Tuning a minibinder against an Actinoplanes sigma factor

The target is an ECF-subfamily RNA polymerase sigma-70 factor from Actinoplanes, possibly a single domain of it. All structures and effects on binding described here come from computation, not experiment.

Target sequence: MGRHAAASNRAAEEFERMVRPHLPALHAYVLRHTGGDETATEQVLDETLSRAAREPRRDLGVRPWLLLTARTVLRGGNRRATMPPAAVVAAMRELAPADRELIVRTYYGGASLAELAAGRGVPIARIKSDLFFAMRAVRAVLDQQVPK

Starting binder: SELSEEEQIELFSKAHKIHIKKKKKELGNIKKLSKEQRENKLFELILKFFKLFHKIVSYYLARKNGGKYEFDEDDEDDEDDDELIEKALNSDDD

This is the structural model for those sequences.
């Protein structure tokens, strides 16, 4: 049925052209959410694109539509959102050691801003700034796993 | 964009204080977890933090511009996944 229709073939080509600029971002998003599992990532991507082709959402932008569809596929599998130790580890490894220490002491040690300041012998305002930029750097690394 | 870095740092500090206070019990137990479990927990905490920070920034911008910001009726963490994804995608690439 779908193999024979010229209109169906043209629709498939239009769909591919529409999603193609977003495939790197979709791939990175899914890879992050499968914990770096390439096989699972390809399976989720295939299902995501299949669903998107069947149920287009023109009222959304293409990228939000694809990513929401991917999230649905990820949640519909017997997969907890195993957002990936690998992505976080990679982000932490790319930080300067001092920045990594701030995040580790905050989240593993529960340190307050005042405790961080006392430990480094600096004003609390310096810790506010340092922690802000450290966390922003983590966010930037995580976002790089979703190409733009 | 509409926030200076100084404003962002102060809002970040407010979010940080709220977040750490709310998660103090979970953070106290993190040392007992395996390496993989700690990494998963850290990721969950970082995502929840950015969700909180984002909400606080939105509230601040609404108030600064003379409007009122009403929090979404869906302020439960688990129920915000779709809205969080849409919001992040609309802001990350534009």
């Amino acid at each position: 049925m779908g193999r024979h229709a010229a209109a169906s073939n043209r629709a498939a080509e239009e769909f591919e052209r529409m999603v193609r600029p977003h495939l790197p971002a979709l791939h990175a998003y899914v890879l992050r959410h499968t914990g770096g599992d390439e096989t699972a990532t390809e399976q989720v991507l295939d299902e995501t694109l299949s669903r998107a082709a069947r149920e287009p959402r023109r009222d959304l932008g293409v990228r939000p539509w694809l990513l929401l569809t991917a999230r649905t596929v990820l949640r519909g599998g017997n997969r907890r959102a195993t957002m990936p130790p690998a992505a976080v580890v990679a982000a932490m490894r790319e930080l300067a050691p001092a920045d990594r220490e701030l995040i580790v002491r905050t989240y593993y040690g529960g340190a307050s801003l005042a405790e961080l300041a006392a430990g480094r012998g600096v004003p609390i305002a310096r810790i506010k700034s340092d922690l802000f930029f450290a966390m922003r750097a983590v966010r930037a690394v995580l976002d790089q796993q979703v190409p733009k | 964009s509409e926030l200076s870095e100084e404003e962002q740092i102060e809002l970040f500090s407010k979010a940080h204080k709220i977040h750490i206070k709310k998660k103090k019990k979970e953070l106290g137990n993190i040392k007992k977890l395996s390496k993989e479990q700690r990494e998963n927990k850290l990721f969950e905490l970082i995502l929840k933090f950015f969700k909180l920070f984002h909400k606080i920034v939105s509230y601040y911008l609404a108030r600064k511009n003379g409007g009122k910001y009403e929090f979404d009726e869906d302020d439960e963490d688990d129920e915000d996944d779709d809205e969080l994804i849409e919001k992040a995608l609309n802001s990350d690439d534009d």

The 94-residue binder grips mainly through two helices. The first runs along target K128, L131 and F132 toward Y107 and Y108, while the second covers target V88, M135 and R139. Each step mutates the current lead, which is replaced only when a variant outperforms it. Mutated residues always belong to the binder, and the partners they touch belong to the target.

Step 1. L42→A and F43→M alter neighbors in helix 2. L42 rests against target V88, Y107 and Y108, and F43 against M83, P84, V88 and L142. This variant's predicted hold on the target is weaker than the starting design's. No reliable binding arrangement emerges. Alanine probably leaves a hydrophobic gap, though either mutation could be responsible.

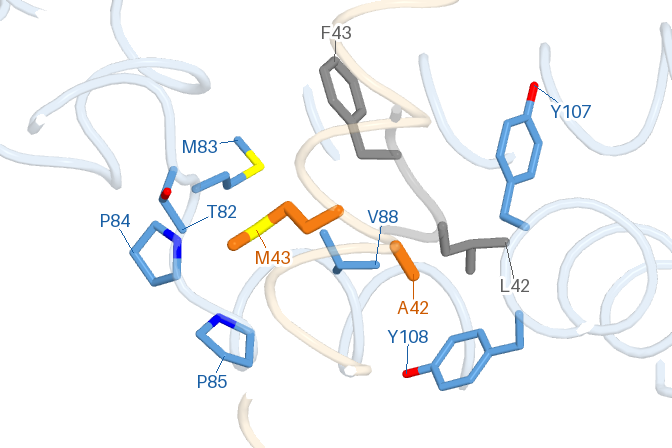
L42→A and F43→M near target M83, V88, Y107 and Y108, with old side chains gray, new ones orange and target residues blue. Throughout, dashed lines are the polar contacts of just the one model drawn; the text goes by what most predictions agree on, which may be fewer bonds.

Step 2. I9→N changes a helix 1 residue touching target K128, S129 and F132, and R38→M changes a helix 2 residue leaning on Y108. The model suggests that the pair hinders recognition, and it cannot place the binder with confidence. Asparagine may be too polar beside F132, and methionine lacks arginine's attraction to aromatic rings.

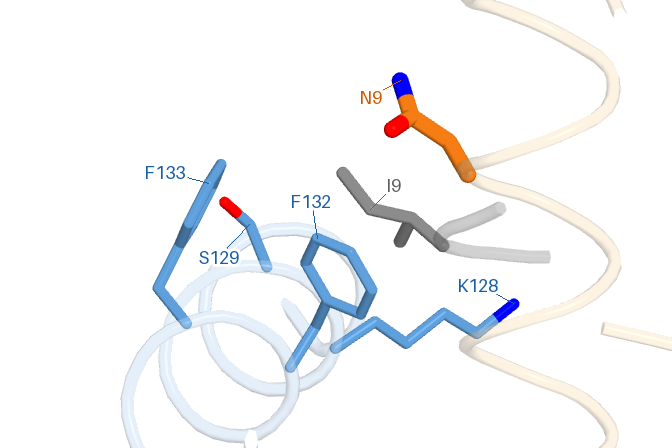
I9→N beside target K128, S129 and F132.

Step 3. E10→D shortens a helix 1 side chain that forms a salt bridge with target K128, while L42→Q alters the contact with V88, Y107 and Y108. With both included, the binder is expected to underperform the current lead. Its placement is uncertain. Aspartate may fall short of the lysine, or glutamine may sit poorly in a hydrophobic site.

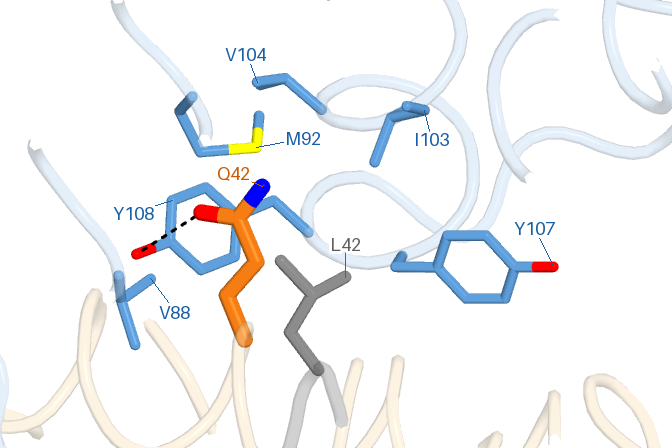
L42→Q among target V88, Y107 and Y108.

Step 4. F12→R replaces a helix 1 ring nestled among target L131, F132 and M135. It comes with E86→L in helix 3, where the glutamate has no lasting partner. Predicted engagement wanes, and no dependable complex forms. A charge in that nonpolar patch is the likelier cause.

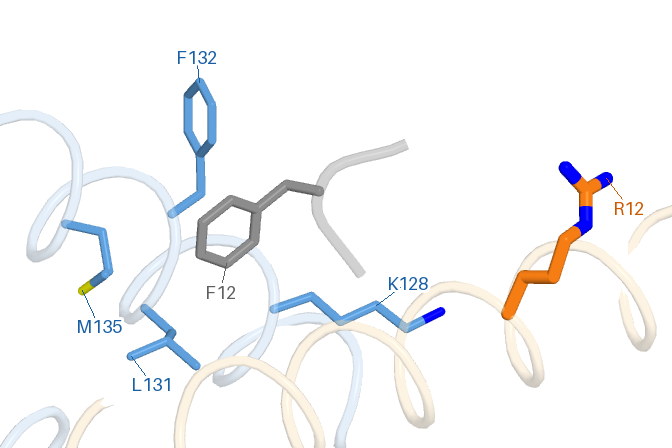
F12→R near target L131, F132 and M135.

Step 5. Consider L47→E in helix 2 and I85→M in helix 3, two positions without consistent target contact. Together they tend to leave predicted binding alone, and neither is kept. E47 pairs with target R139 and M85 stays clear, but the binder shifts and its H16 loses target L113. The gain and loss may cancel.

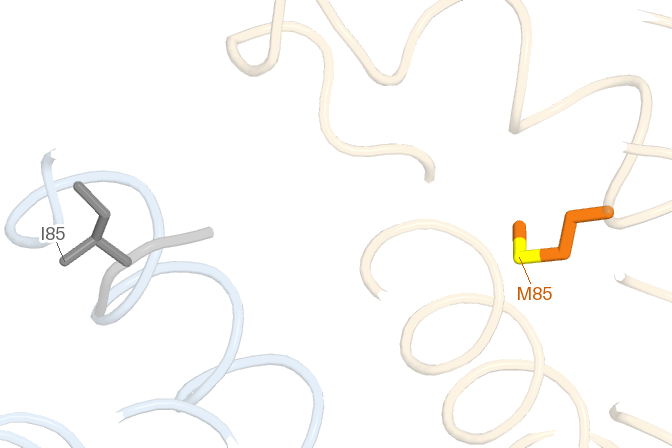
I85→M, with no target residue close enough to draw.

Step 6. R38→D reverses the charge of the residue lying against target Y108. It is likely a setback, and the model finds no convincing fit. As a lone mutation, it suggests that this aromatic neighbor prefers a long, positive side chain to a short acid.

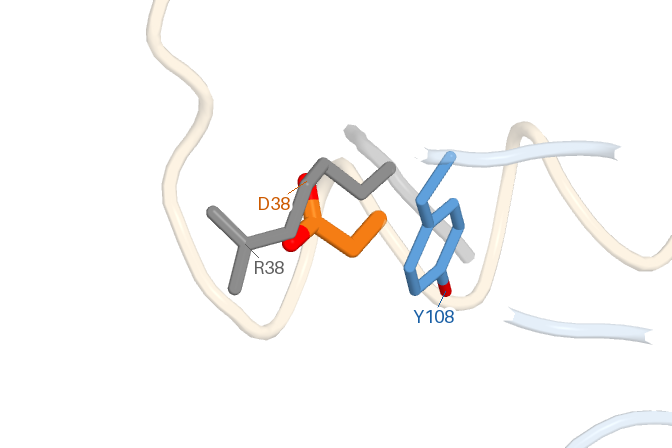
R38→D next to target Y108.

Step 7. Q8→L and S13→Q change helix 1 residues that touch target F132 and K128, respectively. The computed association is weaker than the current lead's, with no trustworthy geometry. Leucine removes a polar group and glutamine may crowd the lysine, but their effects cannot be separated.

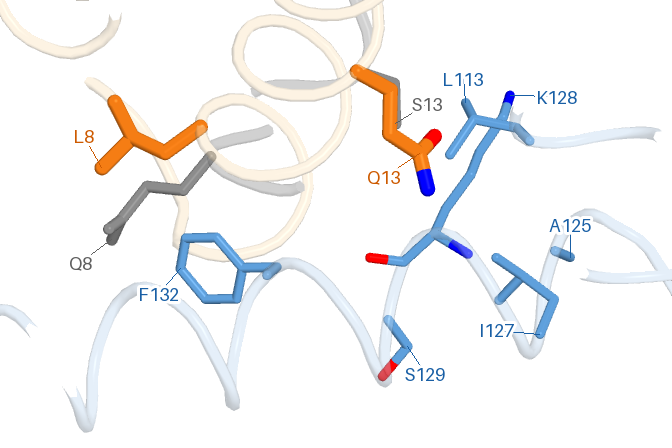
Q8→L and S13→Q near target K128 and F132.

Step 8. H54→D changes a helix 2 residue with no regular target partner. The model suggests that it greatly enhances recognition, and the variant becomes the current lead. D54 forms a salt bridge with target R139. The binder also resettles, bringing its H16 against target S112 and its F43 against P85. The charge pair probably drives the gain, and since E47 reached the same arginine without net benefit, the acid's location seems to matter.

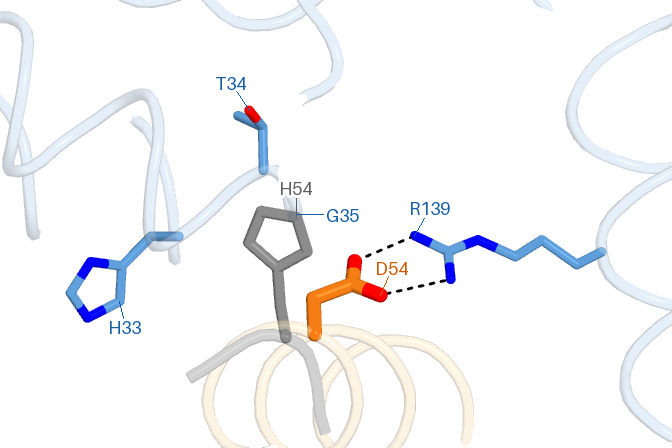
H54→D near target R139, H33 and T34.

Step 9. Q8→F puts an aromatic ring where glutamine meets target F132. With it, the binder is expected to fall far behind the current lead. No credible complex remains. Both hydrophobic replacements here have now accompanied losses, so glutamine's polarity or slender shape may be what fits.

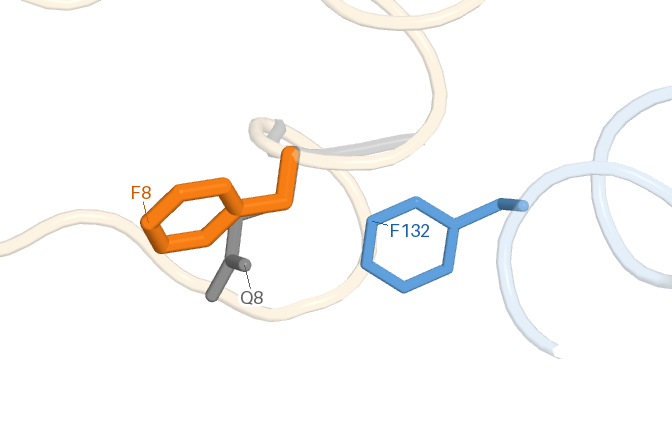
Q8→F beside target F132.

Step 10. F43→E replaces a ring now touching target M83, P85 and V88, while S58→D changes a helix 2 residue without steady contact. Predicted engagement intensifies, and both mutations enter the current lead. E43 keeps V88 and forms a salt bridge with target R71, whereas D58 finds no partner. The binder shifts, and its N40 leaves target P85. The bridge is a plausible cause, though added negative charge near this arginine-rich surface could also help.

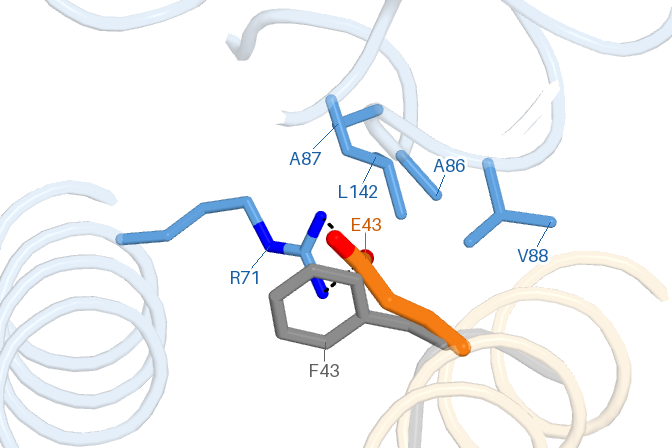
F43→E near target R71, A87 and V88.

Step 11. Consider F50→D, in helix 2 against target M135 and R139, with D74→E, in a loop close to the like-charged target E14. The pair sharply worsens predicted binding. The binder moves, D50 pairs with target R80, and E74 has no stable contact. A new salt bridge apparently cannot repay the loss of the ring's packing.

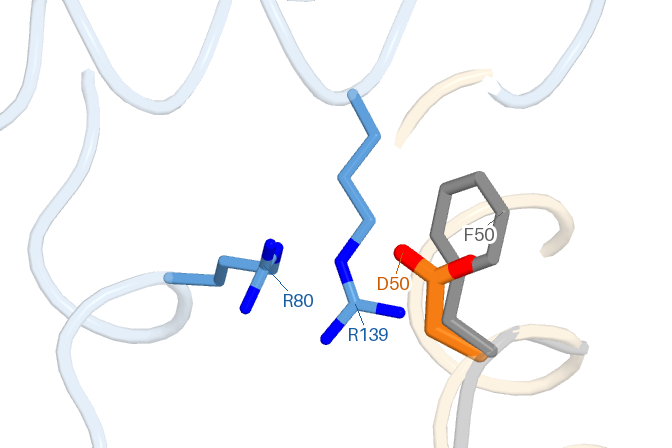
F50→D with target R80 and R139.

Step 12. E43→F restores the original ring in place of the glutamate touching target R71 and V88. K48→Y, also in helix 2, replaces a lysine paired with target D59 and close to the like-charged R57. The combination is likely a setback. F43 covers M83, P84, P85 and V88, while Y48 has no steady partner. As the binder shifts, its N40 regains target P85 and its D94 pairs with K128, but its R38 leaves Y108. This fits a preference for glutamate at 43, although the tyrosine may contribute.

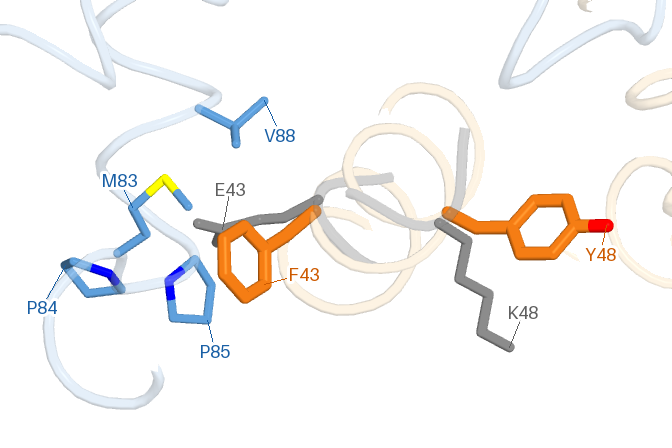
E43→F and K48→Y, with target M83, P84, P85 and V88.

Step 13. Q8→H and F12→I alter residues that both touch target F132, with F12 also reaching L131 and M135. Modelled binding is far weaker than in the current lead, and the binder's position is unresolved. Isoleucine is hydrophobic but may be too small for the site, and histidine may be a poor substitute for glutamine.

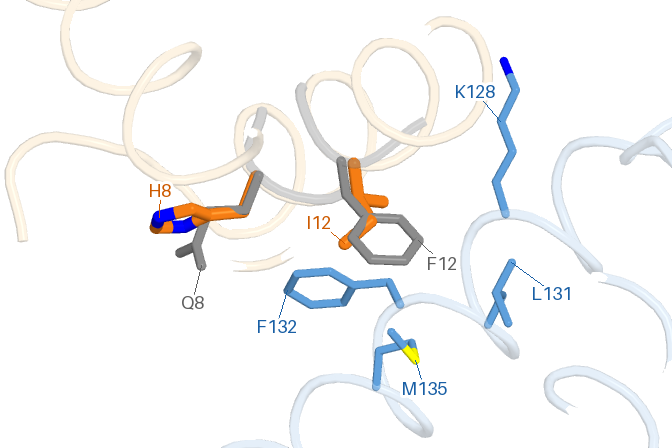
Q8→H and F12→I near target L131, F132 and M135.

Step 14. I30→Q changes a helix 1 contact with target Y108, and K48→F replaces the lysine paired with D59. The model suggests that recognition is essentially unaffected, so neither is adopted. Q30 still touches Y108, F48 rests on D59, and binder G28 gains a backbone-to-backbone hydrogen bond with Y108. Losing both an attraction to D59 and a repulsion from R57 may even out.

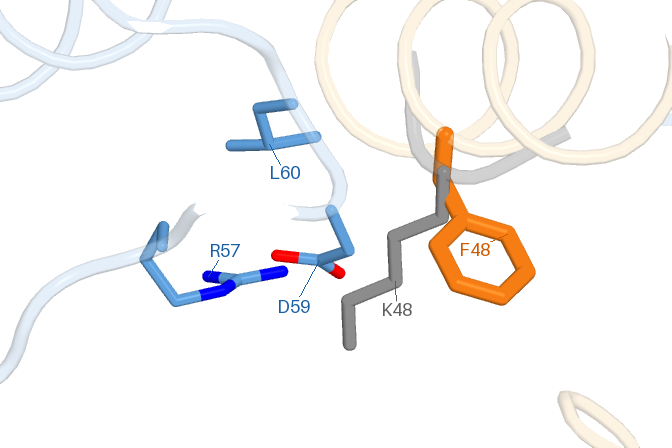
K48→F near target R57, D59 and L60.

Step 15. E39→D shortens a helix 2 residue touching target V89, and G67→E changes a loop residue without persistent contact. With both included, the binder is expected to outbind the current lead, and takes its place. D39 still touches V89, E67 remains unpartnered, and binder H19 gains a hydrogen bond to target Y107. The mutated residues' own contacts do not explain the gain.

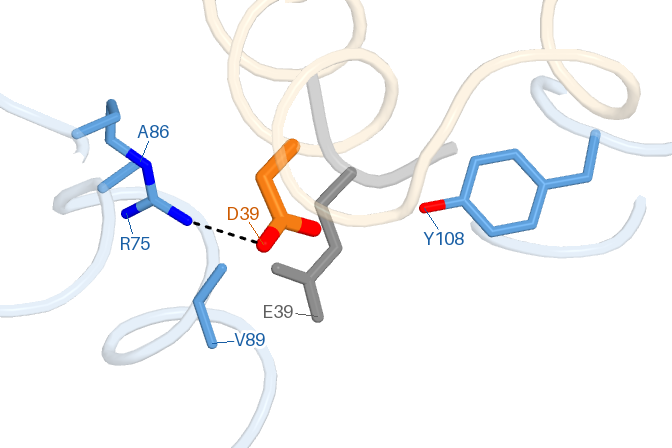
E39→D near target R75, V89 and Y108.

Step 16. H16→F changes a helix 1 residue lying against target T106, L113 and L131, and L47→M changes one that only grazes L142. Predicted engagement stays about the same, and the current lead stands. F16 trades L113 for Y107, M47 reaches P64, L68 and V146, and binder I20 also meets Y107. Extra nonpolar contact here appears to bring no net benefit.

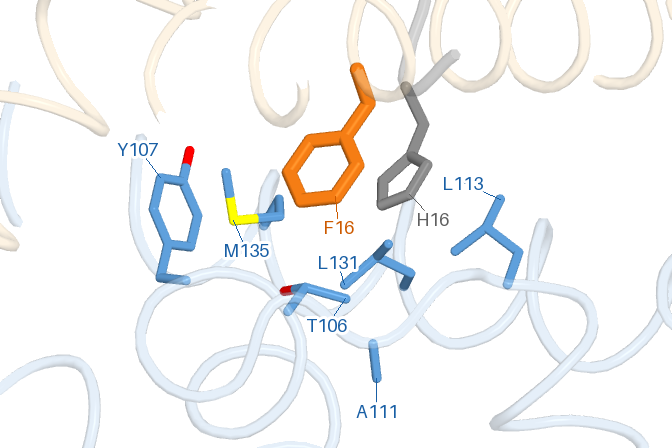
H16→F among target T106, Y107, L113 and L131.

The best design is the step 15 variant, carrying E39→D, F43→E, H54→D, S58→D and G67→E. It is predicted to bind far better than the start, with a confidently modelled interface.

Final binder: SELSEEEQIELFSKAHKIHIKKKKKELGNIKKLSKEQRDNKLEELILKFFKLFDKIVDYYLARKNGEKYEFDEDDEDDEDDDELIEKALNSDDD

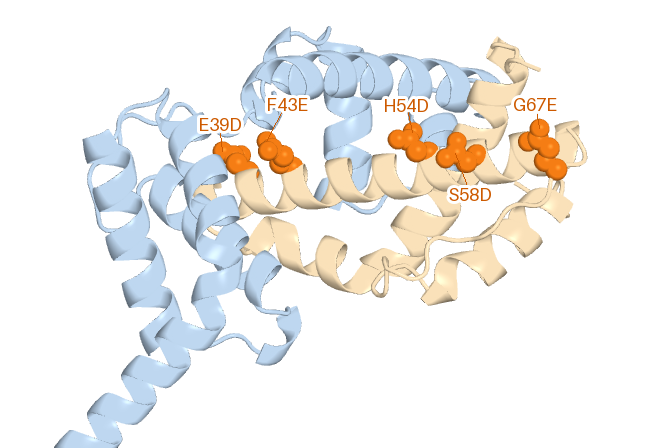
The final complex, with the target pale blue, the binder pale orange and side chains that differ from the start as orange spheres.

The predictions favor a hydrophobic core with well-placed acids around it. Binder F12 and F50 supply large rings around target M135, I9 meets F132, and L42 fills the site between V88, Y107 and Y108. Every variant that shrank these residues or made them polar fared worse, though always alongside another mutation. Single mutations support keeping Q8 beside target F132 and R38 beside Y108.

The clearest predicted gain is aspartate at binder position 54, facing target R139. Glutamate also seems to suit position 43, where in the final model it hydrogen-bonds to the backbone of target A87 and V88 rather than pairing with R71. Binder E10 and D94 pair with target K128, while positions 16, 30 and 47 appear more tolerant. The predictions argue against a bulky ring at 8, an acid at 38, and giving up the core rings for a charge.